Student: The target is a bacterial nucleoside deaminase: MSNSHQIFIEQTIELANQAKVNGNHPFGALLVWDGEVVLTAVNTVNTQNDITHHAELNLISAASRQFSSDELAEMTLYTSTEPCAMCAGAIYWSGIRKVVYGCSANTLGRIAGDSLMIPCREVLVHGAEPTDVIGPLLESEAEKVHHGFW

The starting minibinder is: DMTIKISVRLLRKQFESLLKSVPDDPKLRKQLYEAMDEEIADLKEHAESSSDSGKLVMSVSTFEEFRLRFQRKVRILEVQFREAQ

Co-folded model of the target and the binder:
């Protein structure tokens, strides 16, 4: 589709690798506003001792204090792996309405054996406002960070 | 903690959104844009710029501090304008 979507997903994969090197789960996310990356985040579940510190949630927690919902609605959230139900809810409440992910929850489930499986689209479809979700994108690259990790 | 990376263009766009509620008076708006220019200049001195991207890099708390500081300048100028009417 767009070269810019692929470029940003590649950056989230690098962020996911950074999280892994730092002793956390391998997930990375970033926000793009008008073509520019304005904020990045990684998983910090282990280093912050908080199971909610997913890359997307860390990103949204910081972004919601810095940007209005109208500004966030202009942005696109890029993430290395499909948001879980917790993060999908946070995305909706933030006002972000454009999401692009690399590795699907189904692919992660086959690698990691995860017990909580729901596509983020199935959460977001219940929002009063529609959310544009693109993914998987570059899935063969995005899933590599998970191989041998789980 | 976390860092913001933002171009001067997007920084101006955000600061301009803080002016949406002020009276549409040319003299007041000129004063507000001059205050905005000063605030951006001060922020540039405190930021850690990324040379290749042309972006200003700063902590989230620094970004918040300057944004709140500009909001206060906007409120002060609005009050002065109203009292001069």
């Amino acid at each position: 589709m767009s070269n810019s979507h692929q470029i940003f997903i590649e950056q989230t994969i690098e962020l996911a690798n950074q999280a892994k090197v730092n002793g956390n789960h391998p997930f990375g996310a970033l926000l793009v506003w008008d073509g520019e990356v304005v904020l990045t985040a990684v998983n910090t579940v282990n280093t912050q001792n908080d199971i909610t510190h997913h890359a997307e949630l860390n990103l949204i927690s910081a972004a919601s204090r810095q940007f209005s919902s109208d500004e966030l609605a202009e942005m696109t959230l890029y993430t290395s792996t499909e948001p879980c139900a917790m993060c999908a809810g946070a995305i909706y409440w933030s006002g972000i309405r454009k999401v692009v992910y690399g590795c699907s929850a189904n692919t992660l489930g086959r690698i990691a054996g995860d017990s909580l499986m729901i596509p983020c689209r199935e959460v977001l479809v219940h929002g009063a406002e529609p959310t544009d979700v693109i993914g998987p994108l570059l899935e063969s690259e995005a899933e590599k960070v998970h191989h041998g990790f789980w | 903690d976390m860092t913001i990376k933002i171009s001067v263009r997007l920084l101006r766009k955000q600061f301009e959104s803080l002016l949406k509620s002020v009276p549409d008076d040319p003299k007041l708006r000129k004063q507000l844009y001059e205050a905005m220019d000063e605030e951006i200049a001060d922020l540039k001195e405190h930021a850690e710029s990324s040379s290749d991207s042309g972006k200003l890099v700063m902590s989230v708390s620094t970004f918040e501090e300057f944004r709140l500081r500009f909001q206060r300048k906007v409120r002060i100028l609005e009050v002065q304008f109203r009292e001069a009417q």

How does it sit on the target?

Tutor: The structures and binding effects here are all computed, and none of these binders has been made or tested. The binder's first strand pairs with a target strand, through a backbone hydrogen bond from Lys5 to target Val38, while binder Met2 and Ile4 rest against target Leu39. The first helix covers target Trp33 and meets the acidic Asp34, Glu36, Glu71 and Glu74. The third helix lies against target Arg65, Gln66 and Phe67.

Student: In the binder's first helix, Lys13 touches target Trp33 and forms a salt bridge with Glu74. Binder Gln14 touches target Trp33 and Phe67 and hydrogen-bonds to Glu71 and the Gln66 backbone. Would ordering K13H with Q14I give me a better binder?

Tutor: No, a far worse one is predicted, with no reliable placement on the target. Histidine is shorter than lysine and mostly neutral, and isoleucine's side chain cannot hydrogen-bond, so either substitution could be responsible. The starting design remains the current lead.

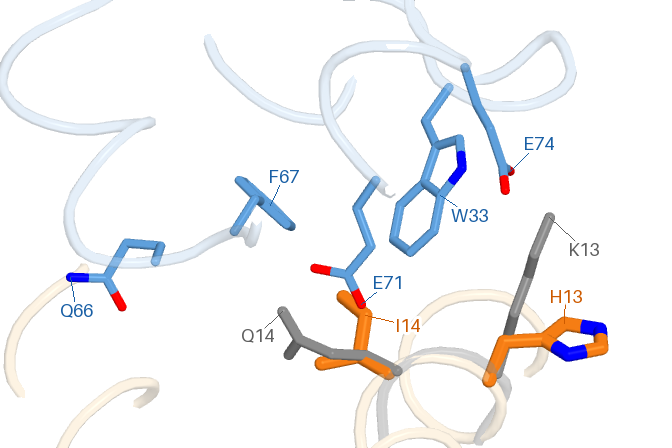
K13H and Q14I are laid onto the earlier pose, with old side chains gray, new ones orange, and target Trp33, Gln66, Phe67, Glu71 and Glu74 blue. Here and below, any dashes link polar atoms that lie close in one sampled model; the discussion ignores those that don't recur across predictions.

Student: Lys55, in the binder's third strand, leans on target Glu36. Gain, loss or no change from K55Q?

Tutor: A predicted gain. Gln55 hydrogen-bonds to the backbone of target Val37, which suggests that an amide suits this strand edge better than a long, charged side chain. This mutant becomes the current lead.

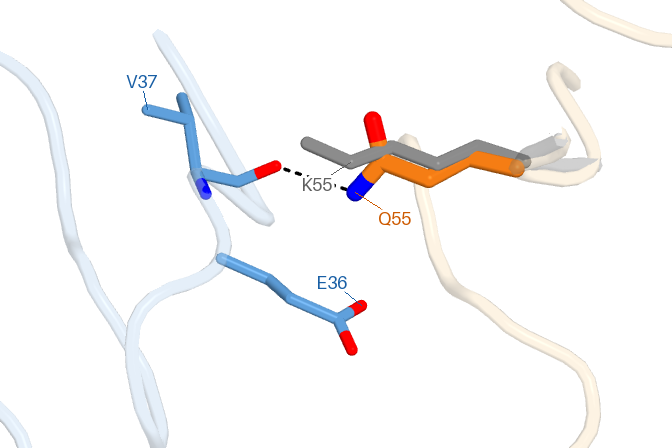
K55Q is shown beside target Glu36 and Val37.

Student: Binder Ile4 touches target Leu39 and Phe67, and Leu10, in the first helix, lies against target Trp33, Asp34 and Glu36. What is your best estimate: does I4V with L10I strengthen, weaken or preserve binding?

Tutor: It weakens it greatly, by this estimate, leaving no dependable pose. Valine shortens one side chain, and isoleucine moves the other's branch next to the backbone. Both remain hydrophobic, so shape probably matters, though I cannot separate their effects.

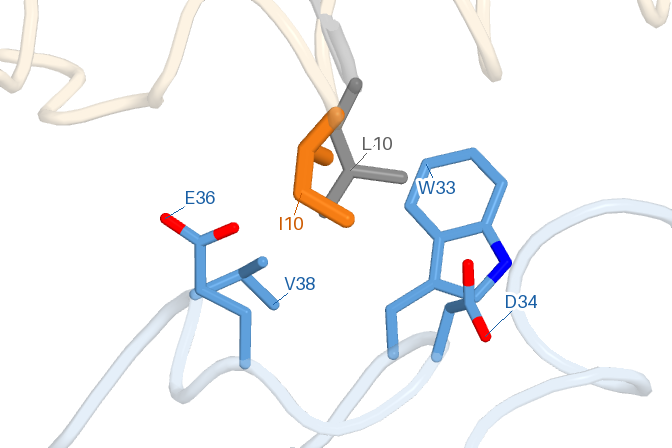
L10I is shown with target Trp33, Asp34, Glu36 and Val38.

Student: In the binder's third helix, Phe63 touches target Gln66 and Phe67, and Glu64 meets Gln66 through packing and a backbone hydrogen bond. Would F63Y with E64R give me a better binder than I have now?

Tutor: No, a worse one is expected. Arg64 keeps the same contacts, but Tyr63 loses target Phe67. The added hydroxyl may fit poorly there, although the charge reversal could also contribute.

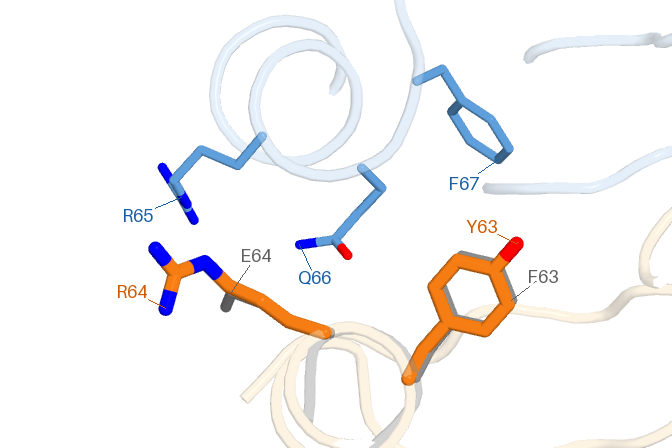
F63Y and E64R are shown with target Arg65, Gln66 and Phe67.

Student: Binder Leu10 sits against target Trp33, and Val60, in the third helix, against target Gln66. Gain, loss or no change from L10Q with V60L?

Tutor: A large predicted loss, and the pose becomes uncertain. A polar amide is plausibly a poor replacement for leucine against an aromatic ring, but the extra bulk at position 60 may matter too.

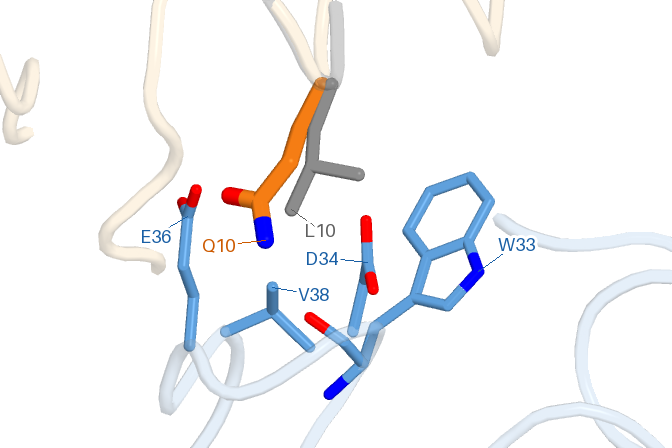
L10Q is laid onto the earlier pose near target Trp33, Asp34, Glu36 and Val38.

Student: Ser17, in the binder's first helix, hydrogen-bonds to target Glu71. Do you estimate that S17D strengthens, weakens or preserves binding?

Tutor: Weakens, by this estimate. Asp17 puts a negative charge beside Glu71, and the likely repulsion may shift the binder. Elsewhere, Ile4 loses target Leu39, Phe63 loses target Phe67, and Ser7 loses its backbone hydrogen bond to target Glu36.

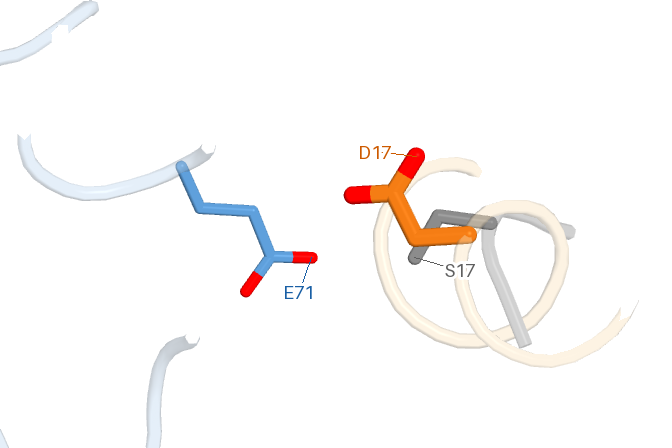
S17D is shown next to target Glu71.

Student: With binder Ser17 bonded to target Glu71, and Phe63 against target Gln66 and Phe67, would ordering S17N with F63Q give me a better binder?

Tutor: No, the prediction is a worse one. Asn17 keeps the hydrogen bond, but Gln63 only grazes Gln66. Binder Ile4 also loses target Leu39, and Gln14 its bond to target Glu71. The missing aromatic ring is the likelier cause, though it is not isolated here.

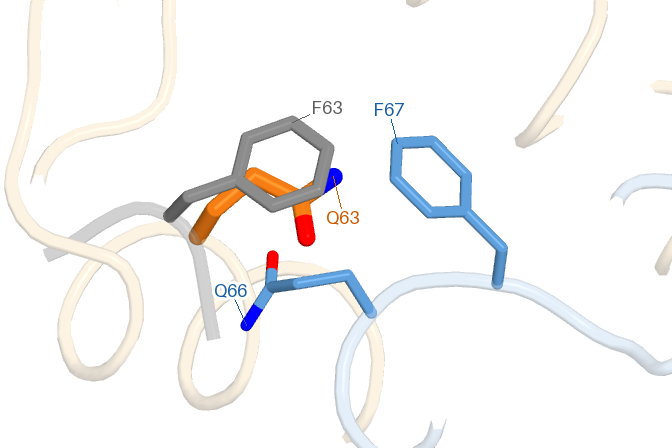
F63Q is shown with target Gln66 and Phe67.

Student: Ile6, in the binder's first strand, just brushes target Trp33 and Glu36, both of which Leu10 rests against. Gain, loss or no change from I6Q with L10K?

Tutor: A large loss is predicted, with no trustworthy pose. Lysine might seem suited to the nearby acids, but replacing two hydrophobic side chains probably costs more in packing than the charge can repay.

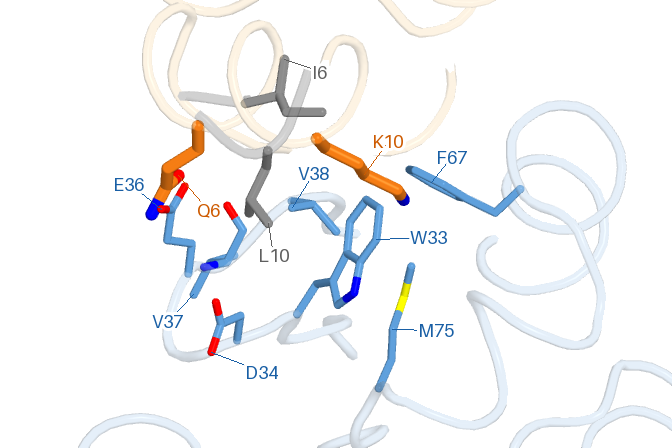
I6Q and L10K are laid onto the earlier pose near target residues including Trp33, Asp34 and Glu36.

Student: What about L10T alone, at that same contact with target Trp33, Asp34 and Glu36? Does it strengthen, weaken or preserve binding?

Tutor: It weakens it sharply in the prediction, and again no convincing pose emerges. This isolates position 10. Since the isoleucine, glutamine and lysine mutants also fare badly, I infer that the site needs both leucine's shape and its hydrophobicity.

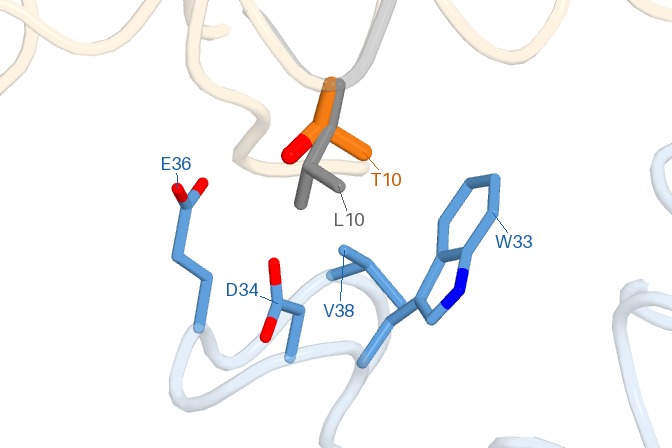
L10T is laid onto the earlier pose beside target Trp33, Asp34, Glu36 and Val38.

Student: Thr3, in the binder's first strand, skims target Val38, Leu39 and Thr40, while Gln14 meets target Trp33, Gln66, Phe67 and Glu71. Would ordering T3E with Q14H give me a better binder?

Tutor: Yes, a far better one is predicted, and it becomes the current lead, retaining K55Q. Glu3 hardly contacts the target. His14 lies against Trp33 and Phe67 and still hydrogen-bonds to Glu71. Binder Arg67 gains a hydrogen bond to target Gln66 as Glu64 loses one. A flat, polar ring may suit this aromatic patch with its neighboring acid, but the credit belongs to the pair.

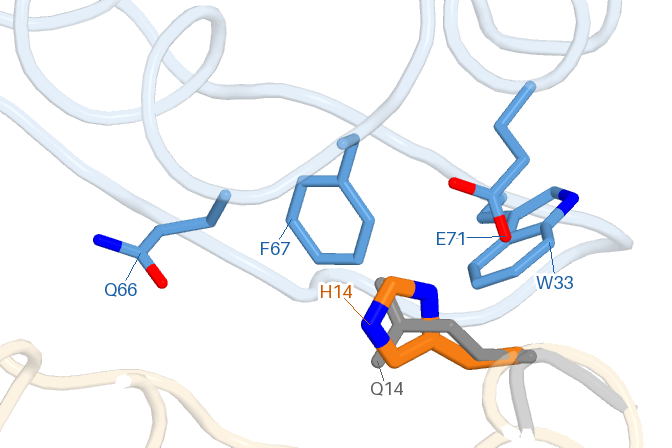
Q14H is shown with target Trp33, Gln66, Phe67 and Glu71.

Student: So binder His14 now touches target Trp33, Phe67 and Glu71. Gain, loss or no change from H14S?

Tutor: A large computed loss. Ser14 keeps Trp33 and the hydrogen bond to Glu71 but no longer reaches Phe67, and the contacts of binder Glu64 and Arg67 rearrange. Hydrogen bonding alone seems insufficient without the size to span both target rings, so His14 stays.

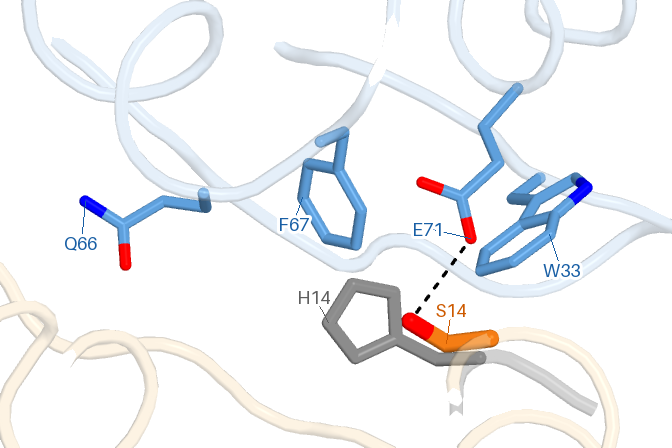
H14S is shown with target Trp33, Gln66, Phe67 and Glu71.

Student: Ser51 lies in a binder loop with no lasting target contact. What is your best estimate for S51T: stronger, weaker or preserved binding?

Tutor: Preserved, by this estimate. Thr51 makes no lasting contact either, so its extra methyl group probably has little to act on. The current lead is unchanged.

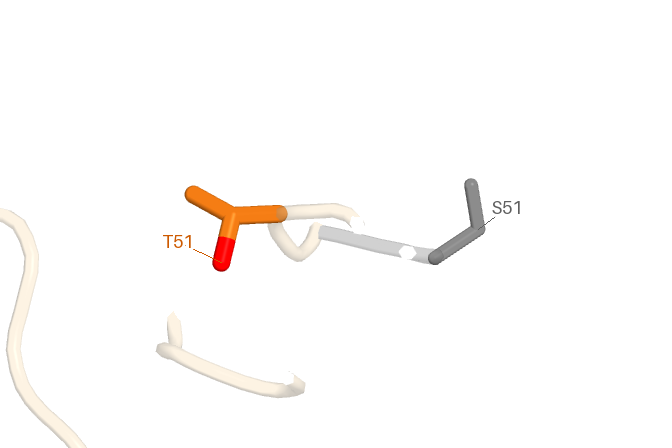
S51T is shown with the old binder laid onto the new pose and no target residue close enough to draw.

Student: Ser50, in the binder's second strand, is also off the interface. Would ordering S50V give me a better binder?

Tutor: No, an equivalent one is predicted, so Ser50 stays. Val50 remains clear of the target. Binder Ile4 loses its contact with target Phe67, at no evident cost.

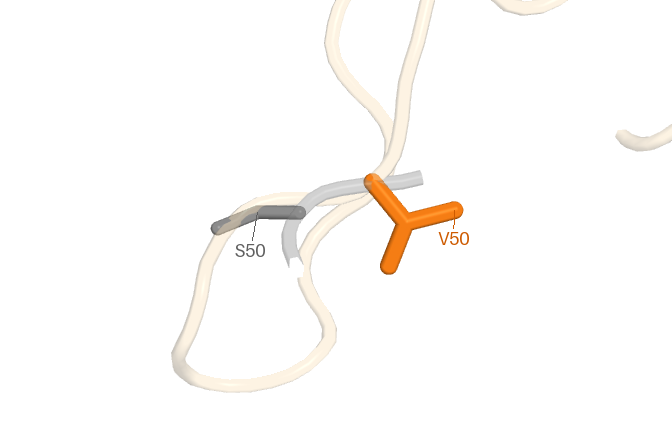
S50V is shown with no target residue close enough to draw.

Student: Glu45 in the binder's second helix and Phe81 in its third have no stable target partners. Gain, loss or no change from E45A with F81W?

Tutor: Essentially no predicted change, and neither is carried forward. The new side chains do not engage the target. Binder Gln55 gains a hydrogen bond to target Glu36, but an added contact need not improve a design.

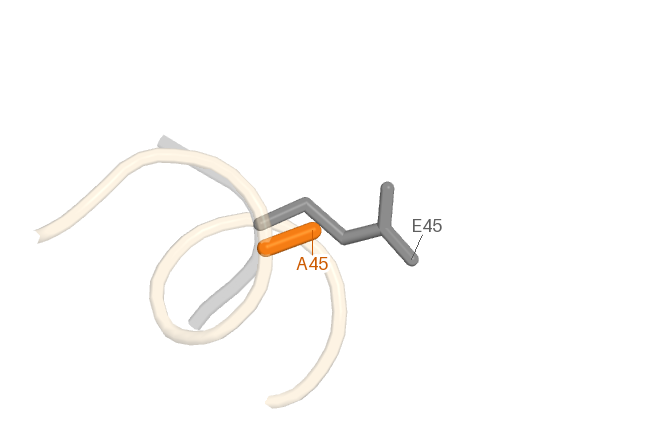
E45A is shown with no target residue within drawing range.

Student: Ser59, in the binder's third strand, has no regular contact with the target. Would you expect S59P to strengthen, weaken or preserve binding?

Tutor: To preserve it, by this estimate. Pro59 adds no contact. Proline often disrupts strands, but may be tolerated here because the strand is ending and a helix beginning. The current lead keeps serine.

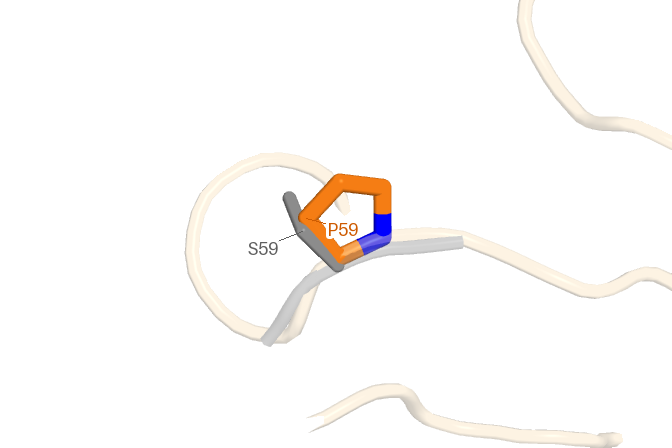
S59P is shown with no target residue near enough to include.

Student: Phe66, in the binder's third helix, holds no consistent contact with the target. Would ordering F66H give me a better binder?

Tutor: No, the prediction is about the same, and the substitution is not kept. His66 also stays off the target. Binder Ile4 loses target Phe67, a shift the contacts do not explain.

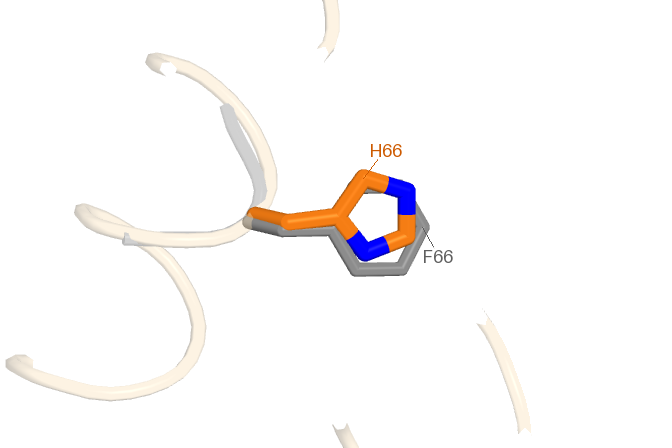
F66H is shown with no target residue close enough to draw.

Student: Which design comes out best overall?

Tutor: The one carrying T3E, Q14H and K55Q. It is predicted to bind far better than the start, with a confidently modelled interface: DMEIKISVRLLRKHFESLLKSVPDDPKLRKQLYEAMDEEIADLKEHAESSSDSGQLVMSVSTFEEFRLRFQRKVRILEVQFREAQ

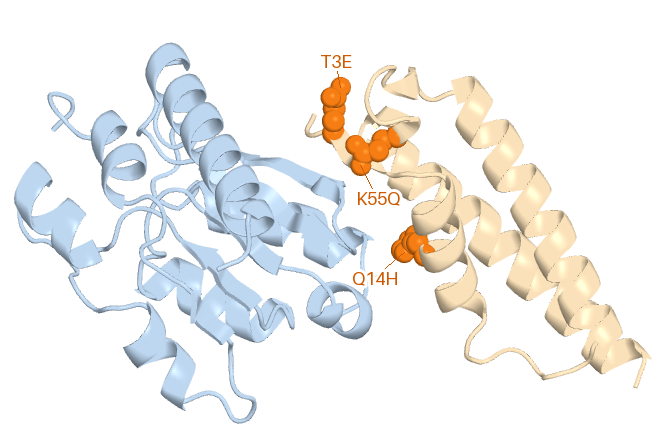
The whole final complex has the target in pale blue and the binder in pale orange, with Glu3, His14 and Gln55 as orange spheres.

Student: What does this target want from a binder?

Tutor: The predictions favor close packing over target Trp33 and Phe67. On the binder, that means leucine at 10, probably phenylalanine at 63, and a residue at 14 that reaches both rings while hydrogen-bonding to target Glu71, as histidine does.

Along the target's strand, they favor hydrophobic contact from Met2 and hydrogen bonds to the backbone from Lys5 and Gln55. Around the rim, the best design answers the target's acids: binder Arg9 pairs with Asp34 and Glu36, Lys13 with Glu74, and Lys20 with Asp70, while the neutral Ser7 and Ser17 hydrogen-bond to Glu36 and Glu71. Most of those contacts are not probed individually.

The predictions argue against replacing Leu10, even with a similar residue, shrinking position 14 to serine, or putting an acid at 17. The substitutions away from the interface offer no predicted gain.